Q: What surface of the target does the binder cover?

A: The target is thioredoxin-like protein 4A from Nosema. The binder, a 91-residue minibinder, lays its strands and loops across a helical face and an adjoining stretch that runs from hydrophobic to acidic residues. All structures and binding outcomes here are computed estimates, and none has been measured.

Q: These are the starting sequences.

Target: MYYNPLTTIDDINNVVSSNSNTLVIIRIGDISDPLTVSFDELLFRIKNKISKFVKIYFCENIPEVVKGLGLSSSCLLIFYNNHLLEFNIENEIQNYIDFLFEDEEMIEILEECYEVGRKGKKIVKINIK

Binder: QRLKAFEPLSERVDIDPDDPERIFVSLVFKNGDRTVYVYAHRAEGDTVTFILAFKPEKVSEDELEEVMDLARELAREAGFDDVTFHFVPIR

Predicted starting complex, target first:
């Protein structure tokens, strides 16, 4: 990864609040975790297709965030206009994505996140398979 | 020579300027609708660790071994003696 990661909650708040009318992805994870690397490579592969409506930031594990969200693995947090989006996955609500999708599926999910956020809604339904 | 079922679609090899021990390898192998993503996780000494990300229901053990063999060849060409693998499922 070529960018310095975000390291504090204040860093997260600053990038979330400075990006209006766009999705903000915060990838939380430690680089020693294979899922962290997999998220980074996925995001790198699709960045040019989503750059018009998504900003991407990378973040190391922050103890308060990991504990507060109950994270057991690397994940993506997705914000729109200072609101953390929630995901309905198999009828369970969570406020992070903690597994991989293929490129086109991830792009479609992000397009849906953008549409939901623009409508002032907060819950995005993700259909598995 | 082996018969290959997977063909690489892209390849990226970079050195991270902020961590020169980190080697980036990014490959996409595809066989029909079956895809295996291969990334170098980290290299230490003569060993490189690859991450293979794939949908477990779409890629058989034999197909996975084929991709692993291709990754071993790439590691050997780059001068590494040993390879380890981590698997990450795609939903």

What happens with Tyr37Gln and Ala53Leu together?

A: The pair is predicted to destabilize the complex severely. In the binder, Tyr37 on strand 3 lies against target Arg45, and Ala53 on strand 4 grazes target Leu100. The variant has no reliable pose, so lost ring packing and crowding by leucine are only possible causes.

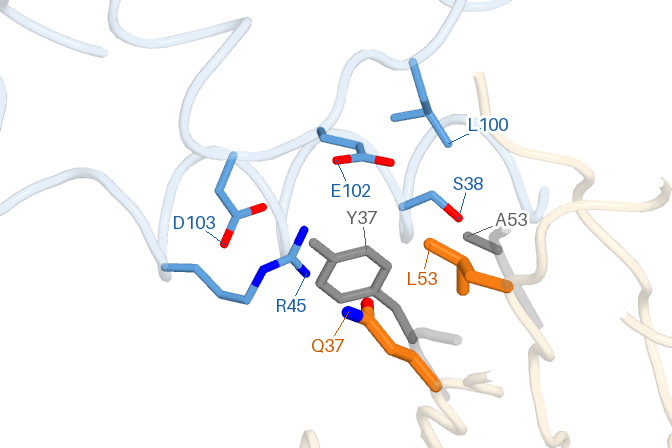
Tyr37Gln and Ala53Leu near target Arg45 and Leu100, with old side chains gray, new ones orange and target residues blue. Dashes in these pictures mark polar contacts in a single prediction; only those that persist from model to model count as bonds in the text.

Q: What does Arg22Gln do?

A: Predicted binding is unchanged. This binder loop arginine only brushes target Ile31, and glutamine makes no lasting contact, so there seems little to lose.

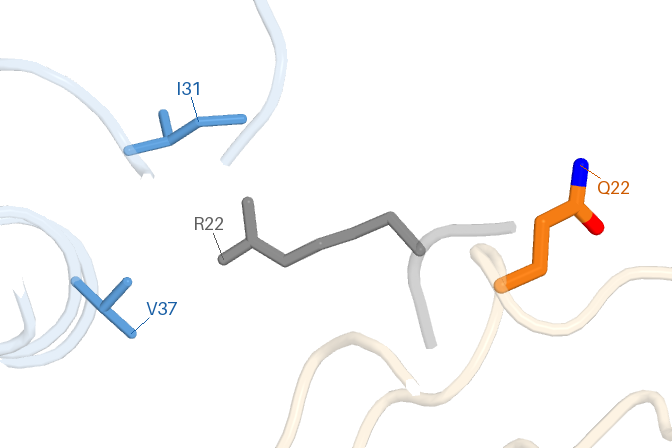
Arg22Gln with target Ile31 and Val37.

Q: And Tyr39Lys, on strand 3?

A: It is predicted to be neutral. The tyrosine rests on target Ser38 and Glu41 and hydrogen-bonds to Arg45. Lysine instead lies along target Val37 and Glu41, forming a salt bridge with the latter. Binder Tyr37 gains contact with target Glu102 and Asp103, while binder His41 leaves target Val37. The gains and losses may cancel.

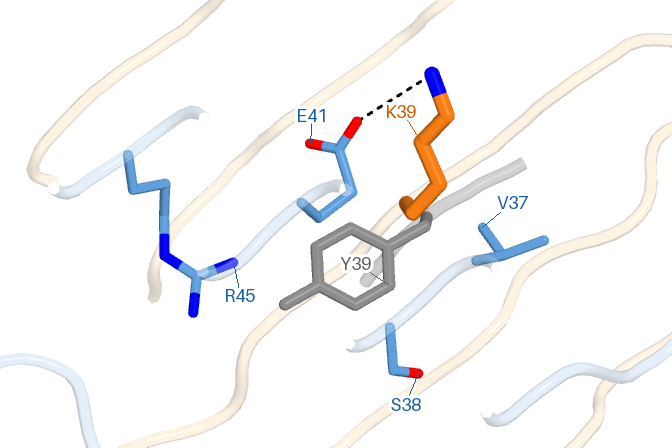
Tyr39Lys with target Val37, Ser38, Glu41 and Arg45.

Q: How does Arg12Lys fare?

A: Predicted affinity holds steady. From strand 1, the arginine forms a salt bridge with target Glu41 and leans on Phe44. Lysine keeps neither contact, which suggests they contribute little.

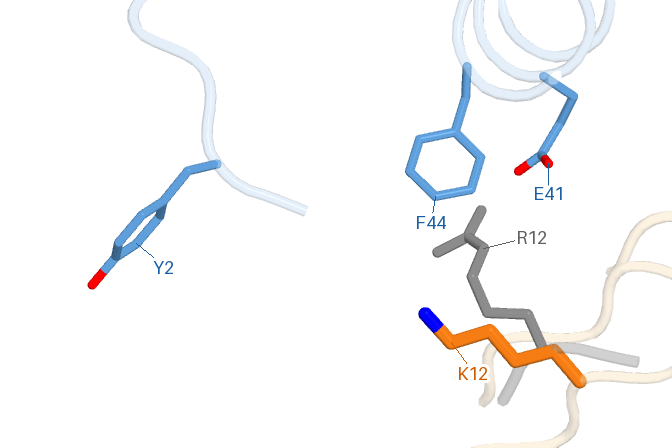
Arg12Lys with target Glu41 and Phe44.

Q: What about Tyr37Asn?

A: Predicted binding is reduced. Tyrosine packs against target Arg45, whereas the shorter asparagine hardly reaches it. An aromatic ring offers arginine a broad surface that a small amide probably cannot replace.

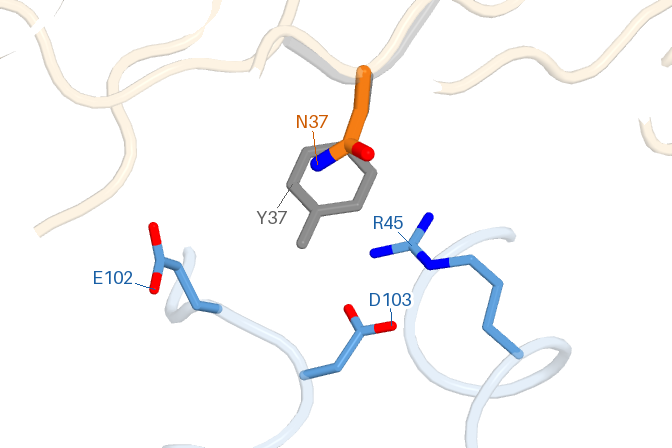
Tyr37Asn with target Arg45, Glu102 and Asp103.

Q: And Tyr37Glu at the same position?

A: Predicted affinity falls. Glutamate trades ring packing for a salt bridge with target Arg45, and binder Lys55 gains one with target Glu102. However, the new negative charge sits close to target Asp103. That repulsion and the missing ring may outweigh the gains.

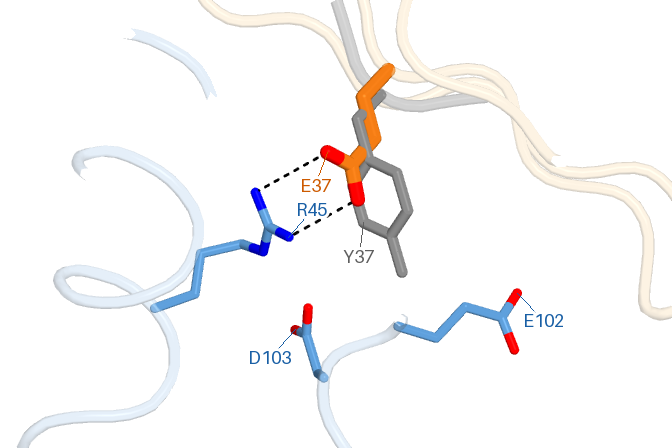
Tyr37Glu with target Arg45, Glu102 and Asp103.

Q: What comes of Arg22Lys with Arg42Glu?

A: Together they are predicted to be harmless, with no benefit either. Lysine drops the faint touch on target Ile31, and binder position 42, on strand 3, has no stable target contact with either side chain. Nearby, binder Tyr39 picks up target Val37 and binder His41 hydrogen-bonds to target Glu41, to no evident advantage.

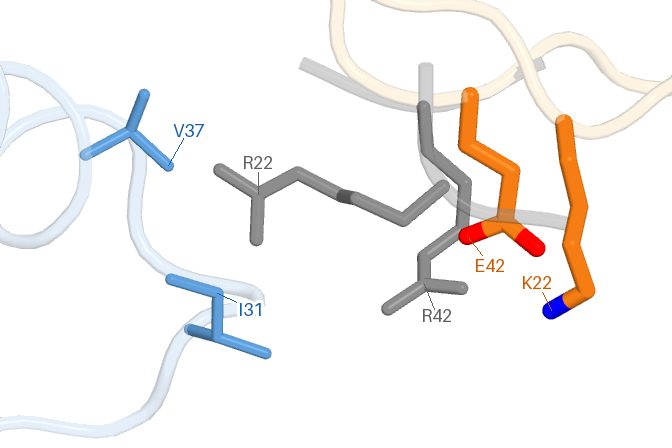
Arg22Lys and Arg42Glu with target Ile31 and Val37.

Q: How about Arg12Asp with Thr35Val?

A: This step leaves predicted binding about where it was. Aspartate gives up the contacts with target Glu41 and Phe44, while binder position 35, on strand 3, skims target Glu102 before and after. Again Arg12 looks dispensable.

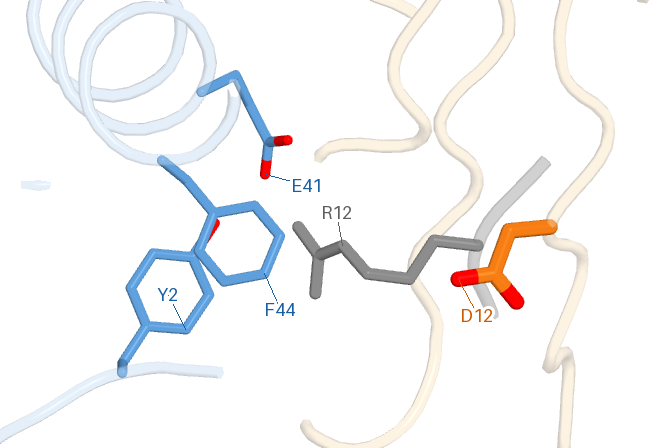
Arg12Asp with target Glu41 and Phe44.

Q: What does Arg91Ser do at the binder's C-terminus?

A: It is predicted to be very harmful. The arginine forms a salt bridge with target Glu90 and packs against Phe99, while its backbone hydrogen-bonds to that of Leu100. With serine, the binder cannot be placed confidently. The long, charged side chain plausibly anchors this end.

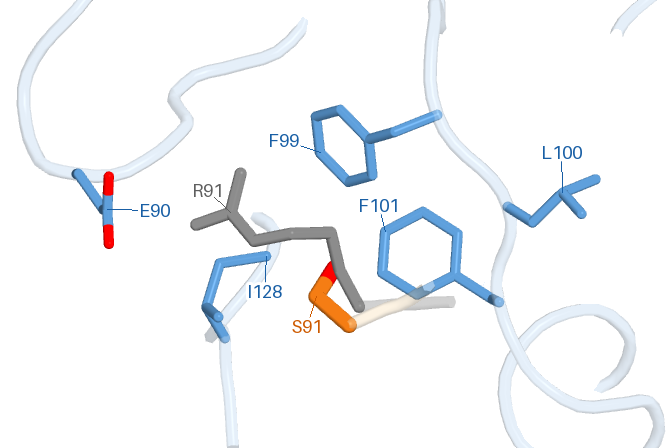
Arg91Ser, laid onto the earlier design's pose, with target Glu90, Phe99 and Leu100.

Q: And Tyr37Val?

A: The edit is predicted to destabilize the complex. Valine scarcely meets target Arg45, where the ring used to rest, and binder Ser26 loses its hydrogen bond to target Glu41. With amide, acidic and small hydrophobic replacements all faring worse, the ring's size and shape seem to matter.

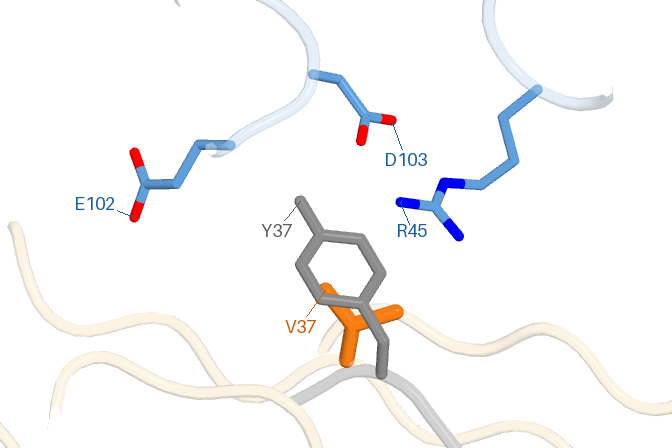
Tyr37Val with target Arg45, Glu102 and Asp103.

Q: What about Arg22Lys alone?

A: Predicted binding is improved, making this the best design so far. Arginine's light touch on target Ile31 disappears and lysine adds no steady contact, so the contacts do not explain the gain. The same edit brought no benefit alongside Arg42Glu.

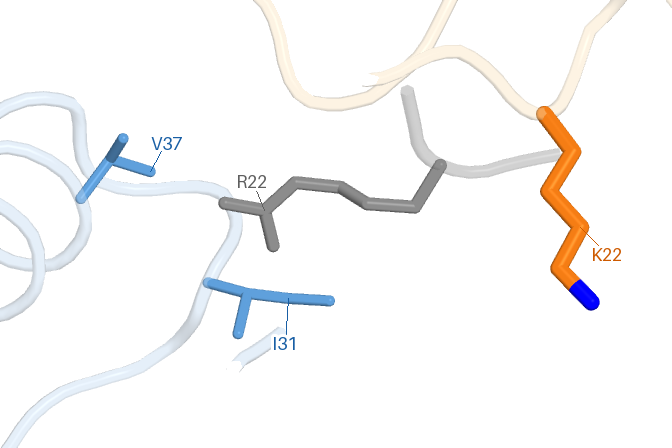
Arg22Lys with target Ile31 and Val37.

Q: With Lys22 in place, what do Ile51Leu and Arg91Leu do?

A: Predicted affinity falls sharply. Binder Ile51, on strand 4, covers target Pro34 and Val37, and binder Arg91 engages target Glu90 and Phe99. No dependable pose emerges for the variant. Leucine cannot form the salt bridge, which fits the serine result, but the edit at position 51 may also contribute.

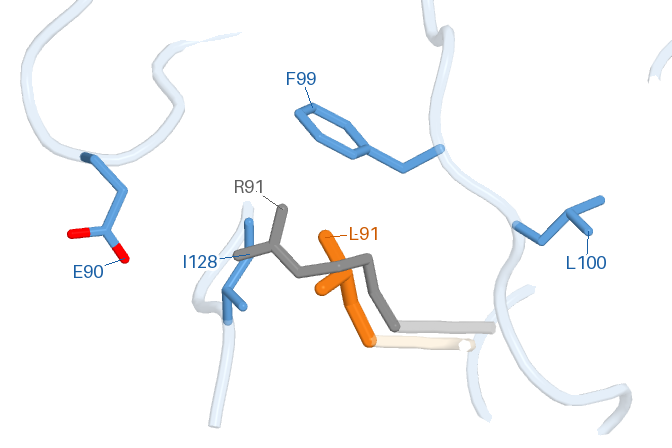
Arg91Leu with target Glu90, Phe99 and Leu100.

Q: How do Leu9Val and Tyr39His fare together?

A: They are predicted to stabilize the complex, and both carry forward with Lys22. Binder position 9, on strand 1, has no steady target contact either way. Histidine keeps the packing on target Val37 and Glu41, leaves Ser38, and hydrogen-bonds to Glu41 instead of Arg45. Binder Tyr37 gains packing on target Glu102 and Asp103 and a hydrogen bond to the Asp103 backbone. A compact polar ring may suit this spot, but Tyr37 made the same gains with Lys39 to no benefit, and neither edit is tested alone.

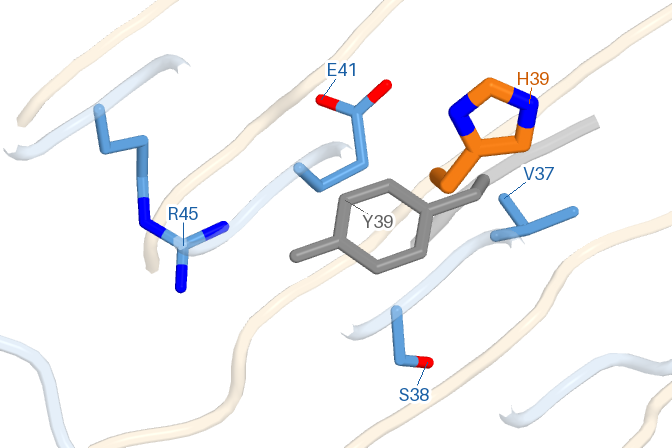
Tyr39His with target Val37, Ser38, Glu41 and Arg45.

Q: What does Ala40Asn do to that design?

A: It is predicted to be helpful and joins the best design so far. On strand 3, alanine has no steady target contact, and asparagine only grazes target Val37. Elsewhere, binder Lys30 gains a salt bridge with target Glu104, and binder His41 gains contact with target Ser32 and a hydrogen bond to the Ile31 backbone, while binder Val88 leaves target Leu35. The benefit may be indirect, through a shift in how the binder sits.

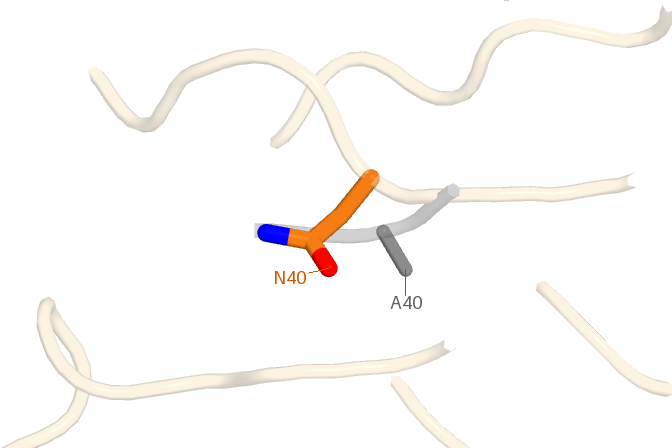
Ala40Asn, with no target residue close enough to be drawn.

Q: And His41Gln, next door?

A: Predicted binding is reduced. The histidine hydrogen-bonds to the backbone of target Ile31 and nestles against Ser32, Pro34 and Val37. Glutamine bonds to the backbones of both Ile31 and Ser32, but keeps only the packing on Pro34, and binder Lys30 loses its bridge to target Glu104. Added hydrogen bonding apparently does not make up for these losses.

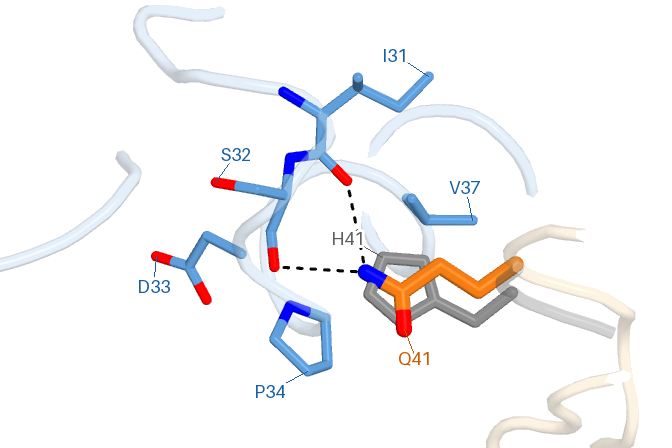
His41Gln with target Ile31, Ser32, Pro34 and Val37.

Q: What happens with Glu7Arg and Phe24Arg?

A: This step is predicted to be harmful. Binder position 7, on strand 1, stays free of stable target contacts. On strand 2, phenylalanine brushes target Glu41, whereas arginine brushes target Met1. Such faint contacts do not account for the loss, and the effects of the two edits cannot be separated.

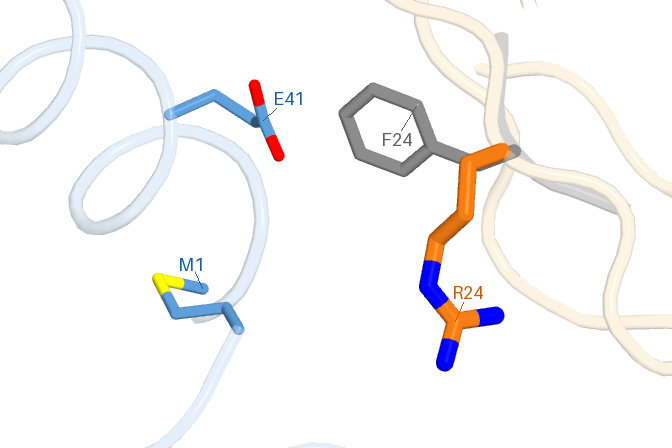
Phe24Arg with target Met1 and Glu41.

Q: Which design is best overall?

A: The one carrying Leu9Val, Arg22Lys, Tyr39His and Ala40Asn. Its predicted binding is greatly improved over the start, and its interface is modelled with confidence.

Final binder: QRLKAFEPVSERVDIDPDDPEKIFVSLVFKNGDRTVYVHNHRAEGDTVTFILAFKPEKVSEDELEEVMDLARELAREAGFDDVTFHFVPIR

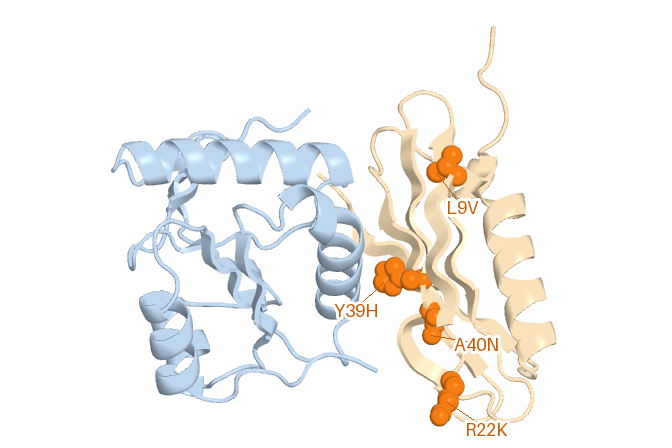
The final complex, with the target pale blue, the binder pale orange and side chains that differ from the start as orange spheres.

Q: What does this target want from a binder?

A: The predictions favor tyrosine at binder position 37, spanning target Arg45, Glu102 and Asp103, and histidine at 41, fitted against target Ile31, Ser32, Pro34 and Val37. They strongly favor arginine at 91, reaching target Glu90 and Phe99. Binder position 39 accepts several side chains able to hydrogen-bond, with histidine in the best design. Lys22 and Asn40 are also favored, despite little direct contact, while Arg12 appears replaceable.

In the final model, binder Ile51, His86 and Val88 cover target Pro34, and binder Ile90 lies along target Leu100 to Glu102. Binder Lys30 and Lys55 pair with target Glu104 and Glu105. None of these positions is tested alone.

The predictions argue against small or acidic side chains at binder position 37, glutamine at 41, and giving up the long, positively charged side chain at 91.